Designing a minibinder against a DUF427 protein

The surface this minibinder covers on the DUF427 domain-containing protein from Caulobacter mirabilis is built mostly from strands and loops, with nonpolar side chains and backbone available for hydrogen bonding. The 74-residue binder meets it with its first and third helices and a long C-terminal loop. All structures and outcomes here are computed, not measured in a lab.

Target sequence: MGRRALRDGRFAMSQVGSRFSLSAVPGRVRVLFEGHEVADSARTLALTETGRKPVFYFPREDVQMSVLKANGHVTINADLGRAAWFTIMRDAKIVEDVAWAYDQPIGEAELIAGYVSFRPEHVEFETEGLVNPVLHVPPMDPPYAD

Starting binder: PRELSPEEAEAERVLFNAVQAYMRAQGQPPPEPDDPEYERLRRRMQALSDEERAAIVKAMVESAGGPPDEETVQ

Structure prediction before any mutation:
Amino acid sequence: MGRRALRDGRFAMSQVGSRFSLSAVPGRVRVLFEGHEVADSARTLALTETGRKPVFYFPREDVQMSVLKANGHVTINADLGRAAWFTIMRDAKIVEDVAWAYDQPIGEAELIAGYVSFRPEHVEFETEGLVNPVLHVPPMDPPYAD
Amino acid sequence: PRELSPEEAEAERVLFNAVQAYMRAQGQPPPEPDDPEYERLRRRMQALSDEERAAIVKAMVESAGGPPDEETVQ
């Protein structure tokens, strides 16, 4: 899938342009499993693809990897590469394939190398920081500058 | 009007870029940078209250999808 031929369409096997984009998610995003935090990142990336729901990727250092066990399941996506899958084991709960990571993503997906994503049906997402001061008018008048 | 700090300017860029990616994913692609409507979108985003901005990101995150189409390899 390394060839692009059309500006606004696809030829028979592959189409013009990248099928996805990566963008930073503003603020902090937390991931909770059964009420317990398993990720908390200010560096979350959103992978978006036209017609599909966004998928959120968390830097591995912001994920509690100690509760995730690689389970040997491997899948391949033609645009992203090989994914490794993880089972979560916490408080006597076991959920297989709750999370995945592309350790050597291909092409433009290299930014998510080693990042972890989670199946939304097994976790809750919480957001913070979009109410942070950068996107907020200060609560008081500006200092007297004159 | 006050000048944004480098940190504030970066956060504004990040929010605007995230919203554009979200619109594209929802089948409502935003205007391209050379389209006159691009600045209109930017101005609308800047006029949102903090509550409205937080609700947009919350909605994006709550709309999370699962893994992409793939084949199992064993």
């Amino acid at each position: 899938m390394g060839r692009r031929a059309l500006r606004d369409g696809r030829f028979a096997m592959s189409q013009v342009g990248s099928r996805f984009s990566l963008s930073a998610v503003p603020g902090r995003v937390r991931v909770l499993f059964e009420g317990h935090e398993v990720a908390d990142s200010a560096r979350t990336l959103a992978l978006t693809e036209t017609g599909r729901k966004p998928v959120f990727y968390f830097p591995r250092e912001d994920v509690q990897m100690s509760v995730l066990k690689a389970n040997g399941h491997v899948t391949i996506n033609a645009d992203l590469g090989r994914a490794a899958w993880f089972t979560i084991m916490r408080d006597a709960k076991i959920v297989e394939d709750v999370a995945w990571a592309y350790d050597q993503p291909i092409g433009e997906a290299e930014l998510i190398a080693g990042y972890v994503s989670f199946r939304p049906e097994h976790v809750e997402f919480e957001t913070e920081g979009l109410v942070n001061p950068v996107l907020h008018v200060p609560p008081m008048d500006p200092p007297y500058a004159d | 009007p006050r000048e944004l700090s480098p940190e504030e300017a970066e956060a504004e860029r990040v929010l605007f870029n995230a919203v554009q990616a979200y619109m594209r994913a929802q089948g409502q692609p935003p205007p391209e940078p050379d389209d006159p409507e691009y600045e209109r979108l930017r101005r609308r985003m800047q006029a949102l209250s903090d509550e409205e901005r937080a609700a947009i990101v919350k909605a994006m995150v709550e709309s999370a999808g699962g893994p992409p189409d793939e084949e199992t390899v064993q």

Each variant is compared with the parent sequence, the best design so far. Mutations always refer to the binder.

Glu70 to Gln together with Val73 to Met probably leaves recognition of the target intact, per the model. The binder shifts, but both loop residues keep their roles. Gln70 hydrogen bonds to target Thr75 as glutamate does, while Met73 retains the backbone bond to target Val74 and contact with Val74 and Ile76. Neither mutation is kept.

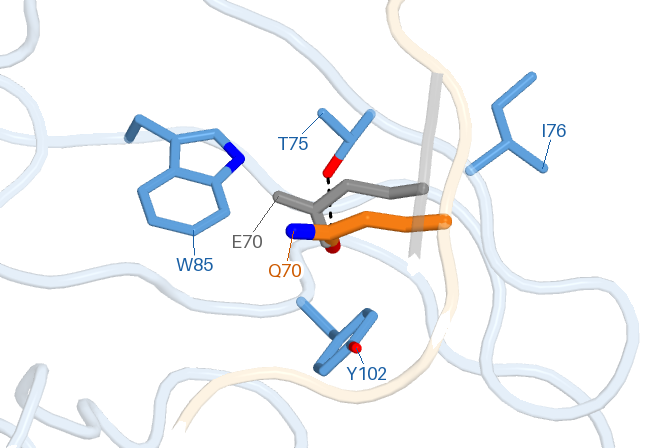
Glu70 to Gln near target Thr75 and Trp85, with the old binder laid onto the new pose, the old side chain gray, the new one orange and target residues blue. The close-ups each come from a single predicted structure, whose polar contacts are dashed; the description keeps to bonds found in a majority of the models.

The Pro67 to Trp variant is predicted to associate far less readily than the parent sequence. This loop proline nestles against target Trp85, Trp100 and Arg119, whereas with tryptophan the binder cannot be placed reliably. The site may suit a compact ring that also restrains the backbone. Proline stays.

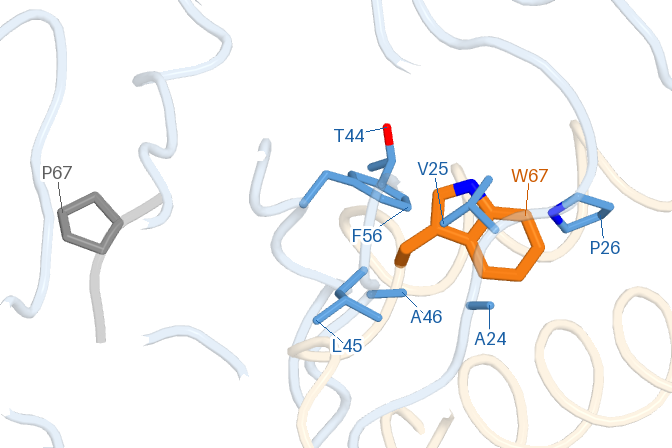
Pro67 to Trp, laid onto the earlier pose, with target Ala24, Pro26, Ala46 and Phe56.

Given Gly66 to Ala, the variant is expected to fall short of the parent sequence in binding. The loop glycine only grazes target Val55, Trp100 and Pro120, yet adding a methyl group leaves the binder's position uncertain. Glycine, which is retained, may allow a tight approach or a bend that other residues resist.

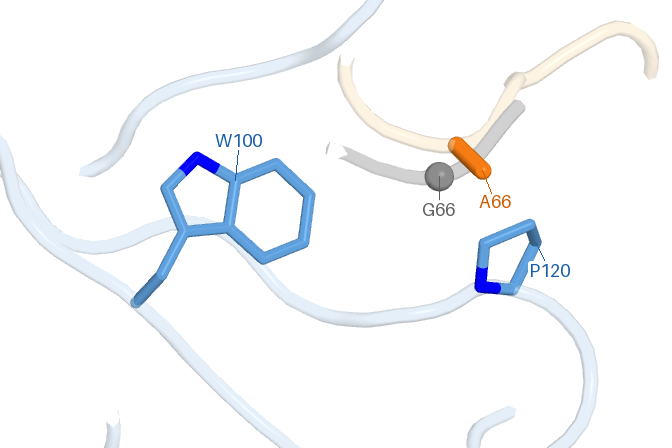
Gly66 to Ala beside target Trp100 and Pro120.

The Glu70 to Leu variant is predicted to bind about as strongly as the parent sequence. Leucine cannot hydrogen bond to target Thr75 through its side chain, but in a shifted pose it touches both Thr75 and Trp85. The added nonpolar contact may offset the lost bond. The parent sequence is unchanged.

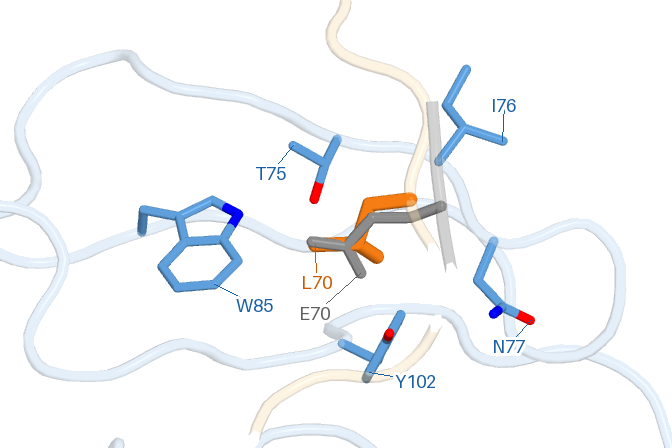
Glu70 to Leu with target Thr75, Asn77 and Trp85.

Per the model, Ala25 to Ser with Tyr38 to His probably enhances recognition. In the first helix, serine keeps alanine's contact with target Thr48 and its backbone bond to Gly51. Position 38, in the second helix, has no consistent target contact before or after. The pose moves, and binder Val73 loses its backbone bond to target Val74. These contacts do not explain the gain, and neither mutation can be credited alone. Both enter the parent sequence.

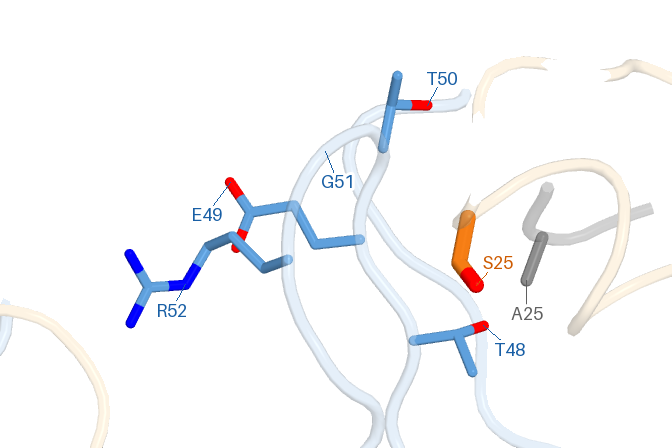
Ala25 to Ser alongside target Thr48 through Arg52.

With Gly66 to Ile, the computed association is much weaker. Glycine's light contacts with target Val55, Trp100 and Pro120 give way to a complex with no dependable arrangement. Branched isoleucine costs more than alanine does, which fits a cramped or sharply bent stretch of loop. Glycine stays.

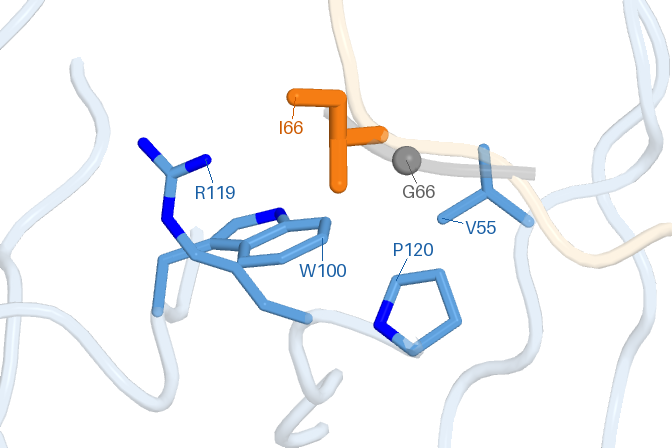
Gly66 to Ile among target Val55, Trp100, Arg119 and Pro120.

Given Pro67 to Glu and Glu70 to Lys, the variant is expected to bind less well than the parent sequence. Glu67 still meets target Trp85 and Trp100 and gains a hydrogen bond to Thr75, but loses Arg119. Lys70 leaves target Thr75 for Trp85, bringing its positive charge near Arg119. As the pose shifts, binder Pro68 loses target Asn77 and Leu80. Charge repulsion and a looser loop could both contribute, and the pair is dropped.

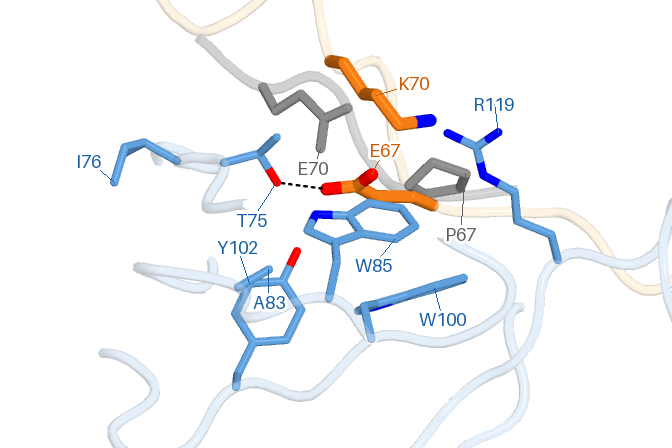
Pro67 to Glu and Glu70 to Lys with target Thr75, Trp85, Trp100 and Arg119.

The variant combining Glu52 to Leu and Pro67 to Thr is predicted to bind far less strongly. In the parent sequence, Glu52 of the third helix makes a backbone bond to target Val134 and touches Leu135, while Pro67 meets target Trp85, Trp100 and Arg119. The variant has no trustworthy placement and is discarded. Losing proline is a plausible cause, though the two effects cannot be separated.

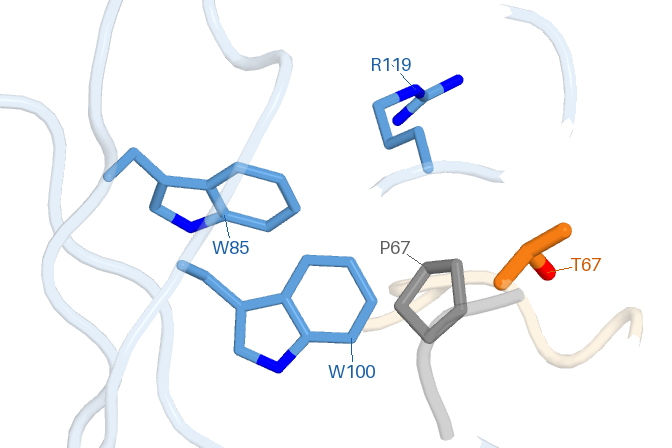
Pro67 to Thr with target Trp85, Trp100 and Arg119.

Glu51 to Lys with Val61 to Thr, both in the third helix, probably impairs recognition in the model. Glu51's backbone bond to target Val134 gives way to faint contact with Val131 and Asn132. Val61 sits against target Val29, Phe56, Phe125 and Thr127, while threonine keeps only the phenylalanines. Its hydroxyl may suit this largely nonpolar patch poorly, but either mutation could be responsible. Neither is kept.

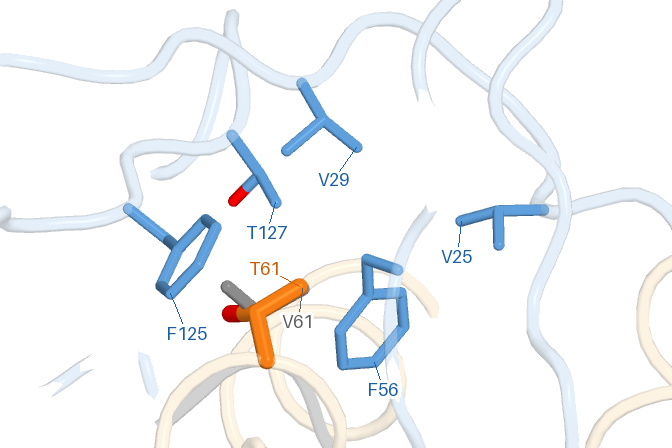
Val61 to Thr with target Val29, Phe56, Phe125 and Thr127.

A binder carrying Ser25 to Gly and Glu52 to Asp is predicted to associate less readily. In a shifted pose, Gly25 makes backbone bonds to target Gly51 and Arg52 but loses Thr48. The shorter Asp52 no longer holds target Val134 or Leu135. Trimming either side chain may cost useful contact, and glycine can also destabilize a helix. The parent sequence stands.

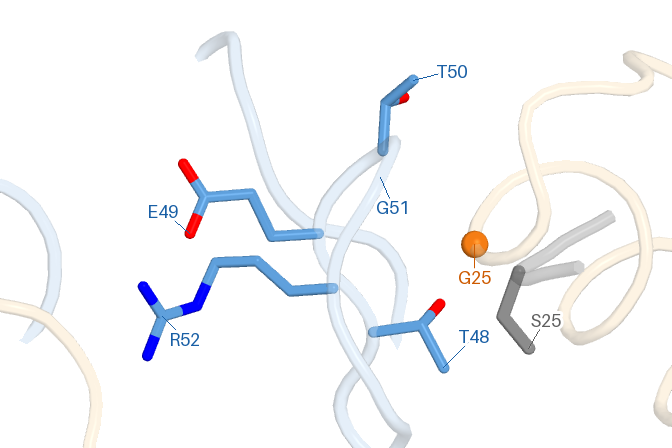
Ser25 to Gly with target Thr48, Gly51 and Arg52.

Given Leu15 to His and Arg44 to Pro, binding is expected to fall far short of the parent sequence. Leu15 rests on target Pro26 and Arg44 skims target Pro138, but the variant cannot be positioned with confidence. Histidine makes a nonpolar contact more polar, and proline may break the second helix. Either could explain the loss, and both are dropped.

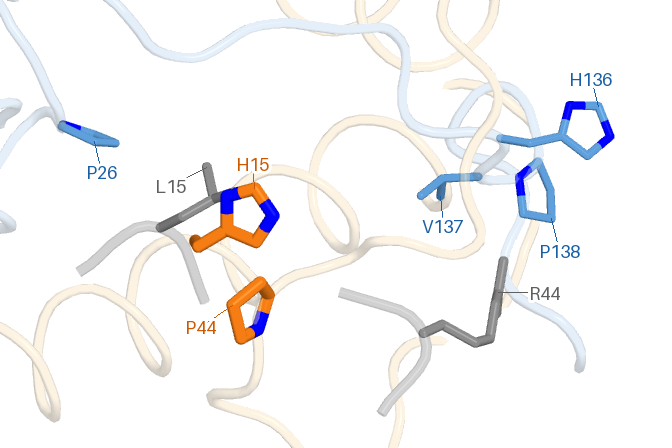
Leu15 to His and Arg44 to Pro, laid onto the earlier pose, with target Pro26 and Pro138.

The Leu15 to Phe variant is predicted to bind much more strongly. Like leucine, phenylalanine lies against target Pro26, and an aromatic face often pairs well with a proline ring. The pose also adjusts: binder Asn17 reaches target Ala12, binder Arg53 meets target Leu130, and binder Ser25 gains a backbone bond to target Arg52, while binder Val14 loses target Ala24. Both the ring pairing and the repositioning may contribute. Phe15 joins the parent sequence.

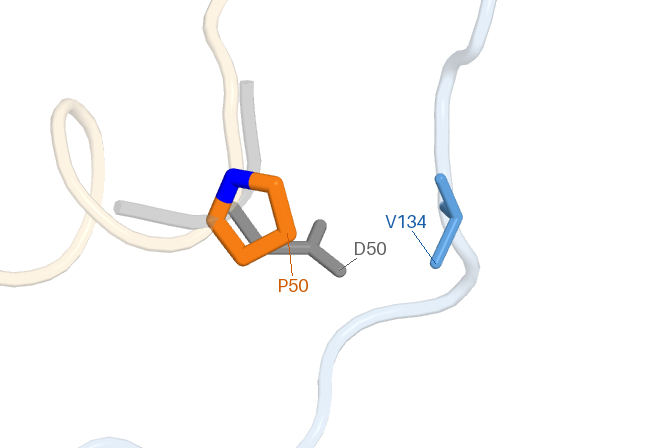
Asp50 to Pro near target Val134, with the old binder laid onto the new pose.

Asp50 to Pro comes just before the Phe15 change, so its parent sequence still has Leu15, and per the model it probably leaves recognition intact. Asp50 only brushes target Pro133, and proline makes no lasting contact, although binder Ser25 gains a backbone bond to target Arg52. Proline may be tolerated because it sits early in the third helix. It is not kept, and the run continues from the Leu15 to Phe variant.

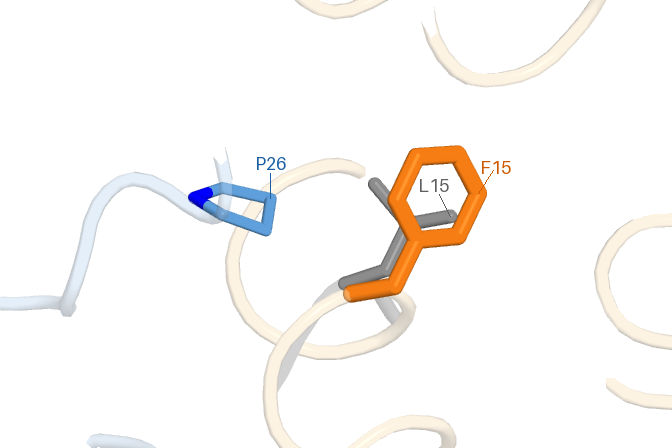
Leu15 to Phe at target Pro26, with the old binder laid onto the new pose.

The Arg42 to Val variant is predicted to associate less readily. Neither residue steadily touches the target from this spot in the second helix. Elsewhere, binder Ser25 gains target Thr48 and binder Asn17 loses target Ala12. The contacts offer no clear explanation, though valine is a poorer helix former. Arginine stays.

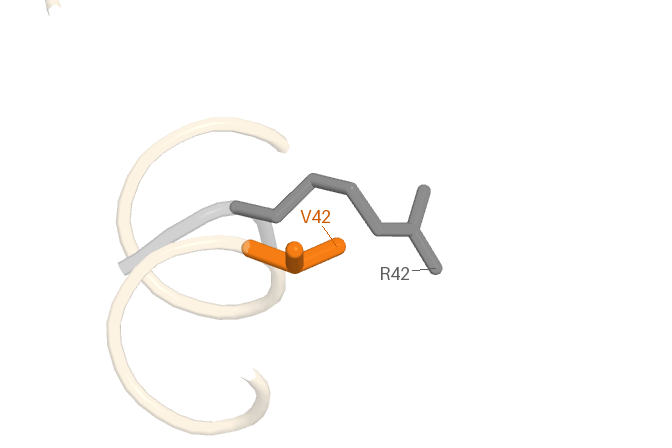
Arg42 to Val, with no target residue close enough to draw.

Given Ala64 to Ser, the variant is expected to bind far less well than the parent sequence. Both loop residues touch target Phe56 and Phe125, but the pose changes, restoring binder Val73's backbone bond to target Val74 and separating binder Asn17 from target Ala12. Placing a hydroxyl against two nonpolar rings may be costly. Alanine is retained.

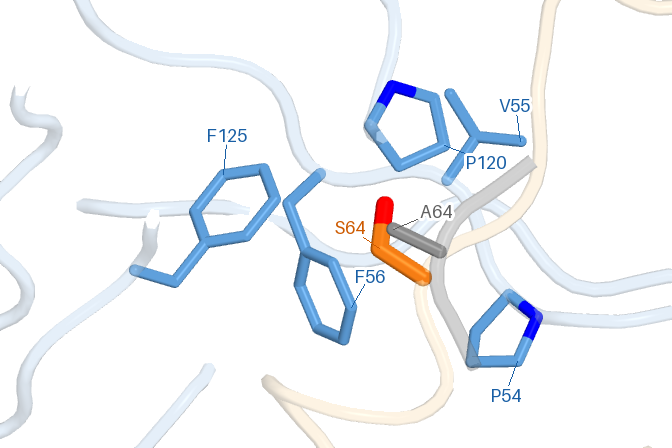
Ala64 to Ser with target Pro54, Phe56 and Phe125.

The Met60 to Phe variant is predicted to bind more strongly. From the third helix, methionine hardly reaches target Pro54 and Phe56, while phenylalanine settles against both and adds Ala46 and Thr48, apparently filling unused space. Binder Val14 regains target Ala24, binder Val73 recovers its backbone bond to target Val74, and binder Ser25 trades its bond to target Arg52 for contact with Pro54. Phe60 is carried forward.

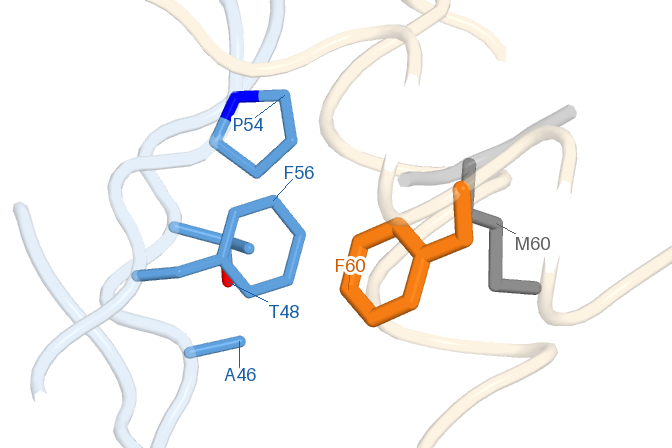
Met60 to Phe among target Ala46, Thr48, Pro54 and Phe56.

Per the model, Ala11 to Leu probably leaves recognition as it is. This first-helix position exchanges contact with target Asn132 for Leu130, suggesting room for a larger side chain but little reward. The parent sequence keeps alanine.

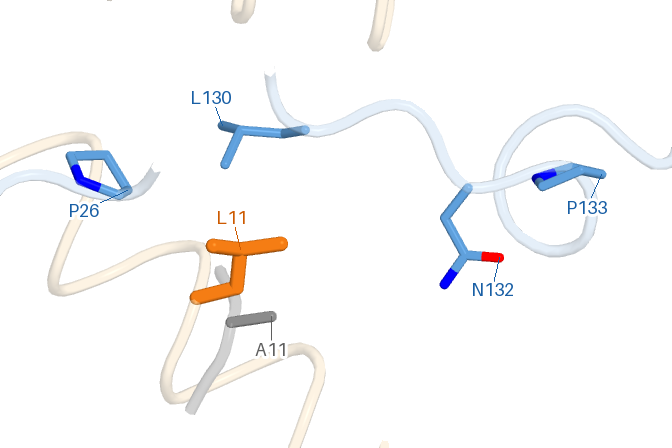
Ala11 to Leu near target Leu130 and Asn132.

The Ser25 to Ala variant is predicted to associate about as readily as the parent sequence. Alanine keeps the contact with target Pro54 and adds a backbone bond to Arg52. In the shifted pose, binder Met23 and Gln28 reach target Met140 and Pro142, respectively. Serine stays, although its hydroxyl seems dispensable in this background.

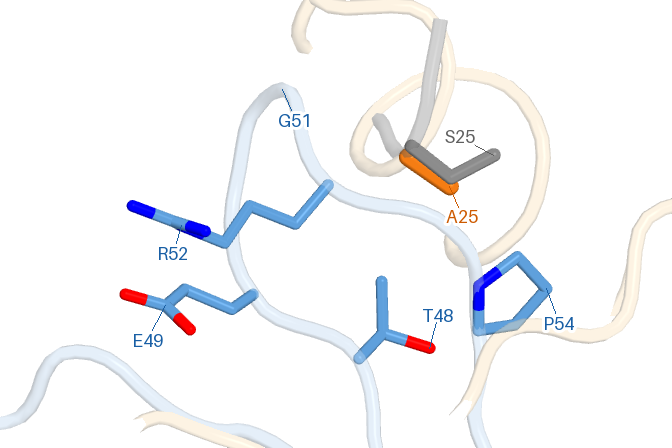
Ser25 to Ala with target Thr48, Arg52 and Pro54.

Given Ala64 to Phe and Asp69 to Pro, binding is expected to fall far below that of the parent sequence. Phe64 keeps target Phe56 but leaves Phe125 for Val25, Ala46, Pro54 and Val55. Pro69 touches target Phe20, Leu80 and Trp100, giving up aspartate's salt bridge to Arg52 and backbone bond to Asn77. The binder moves, so that its Gln20 and Arg24 reach target Met13 and Ser21, while its Phe15, Ala21 and Phe60 lose target Pro26, Thr48 and Ala46, respectively. The new contacts apparently fail to replace the old ones. Neither mutation can be blamed alone, and neither is kept.

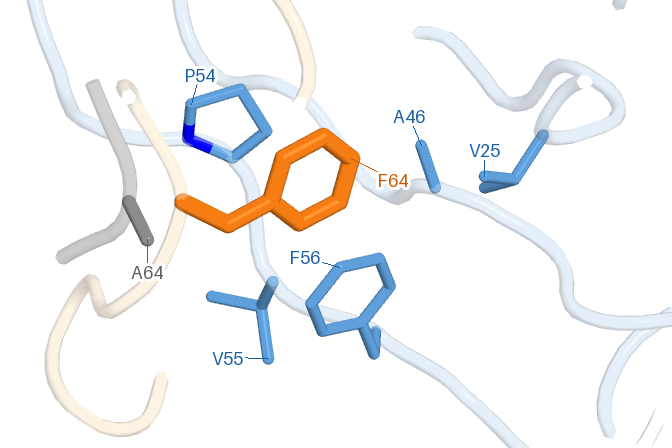
Ala64 to Phe with target Val25, Ala46, Pro54 and Phe56, with the old binder laid onto the new pose.

The best design carries Leu15 to Phe, Ala25 to Ser, Tyr38 to His and Met60 to Phe. It is predicted to bind far better than the starting binder, with a confidently modelled interface.

Final binder: PRELSPEEAEAERVFFNAVQAYMRSQGQPPPEPDDPEHERLRRRMQALSDEERAAIVKAFVESAGGPPDEETVQ

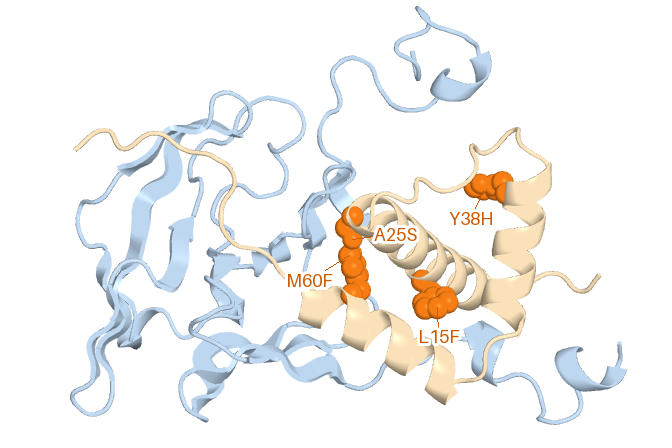
The whole final complex, with the target pale blue, the binder pale orange and side chains that differ from the start as orange spheres.

The predictions favor a binder with aromatic side chains at two helical positions: Phe15 against target Pro26, and Phe60 against target Ala46, Thr48, Pro54 and Phe56. Nearby, smaller nonpolar residues, binder Val61 and Ala64, cover target Phe56 and Phe125. In the loop, the predictions favor glycine at 66 and proline at 67, the latter against target Trp85, Trp100 and Arg119. Binder Asp69 supplies a salt bridge to target Arg52, though its value is never tested alone, and the tail makes backbone bonds to target Val74 and Ile76.

Binder positions 11, 50, 70 and 73 tolerate some substitutions, and position 25 accepts alanine or serine. What the predictions disfavor is a side chain at 66, the loss of proline at 67, a hydroxyl at 64 and, even away from the interface, valine at 42.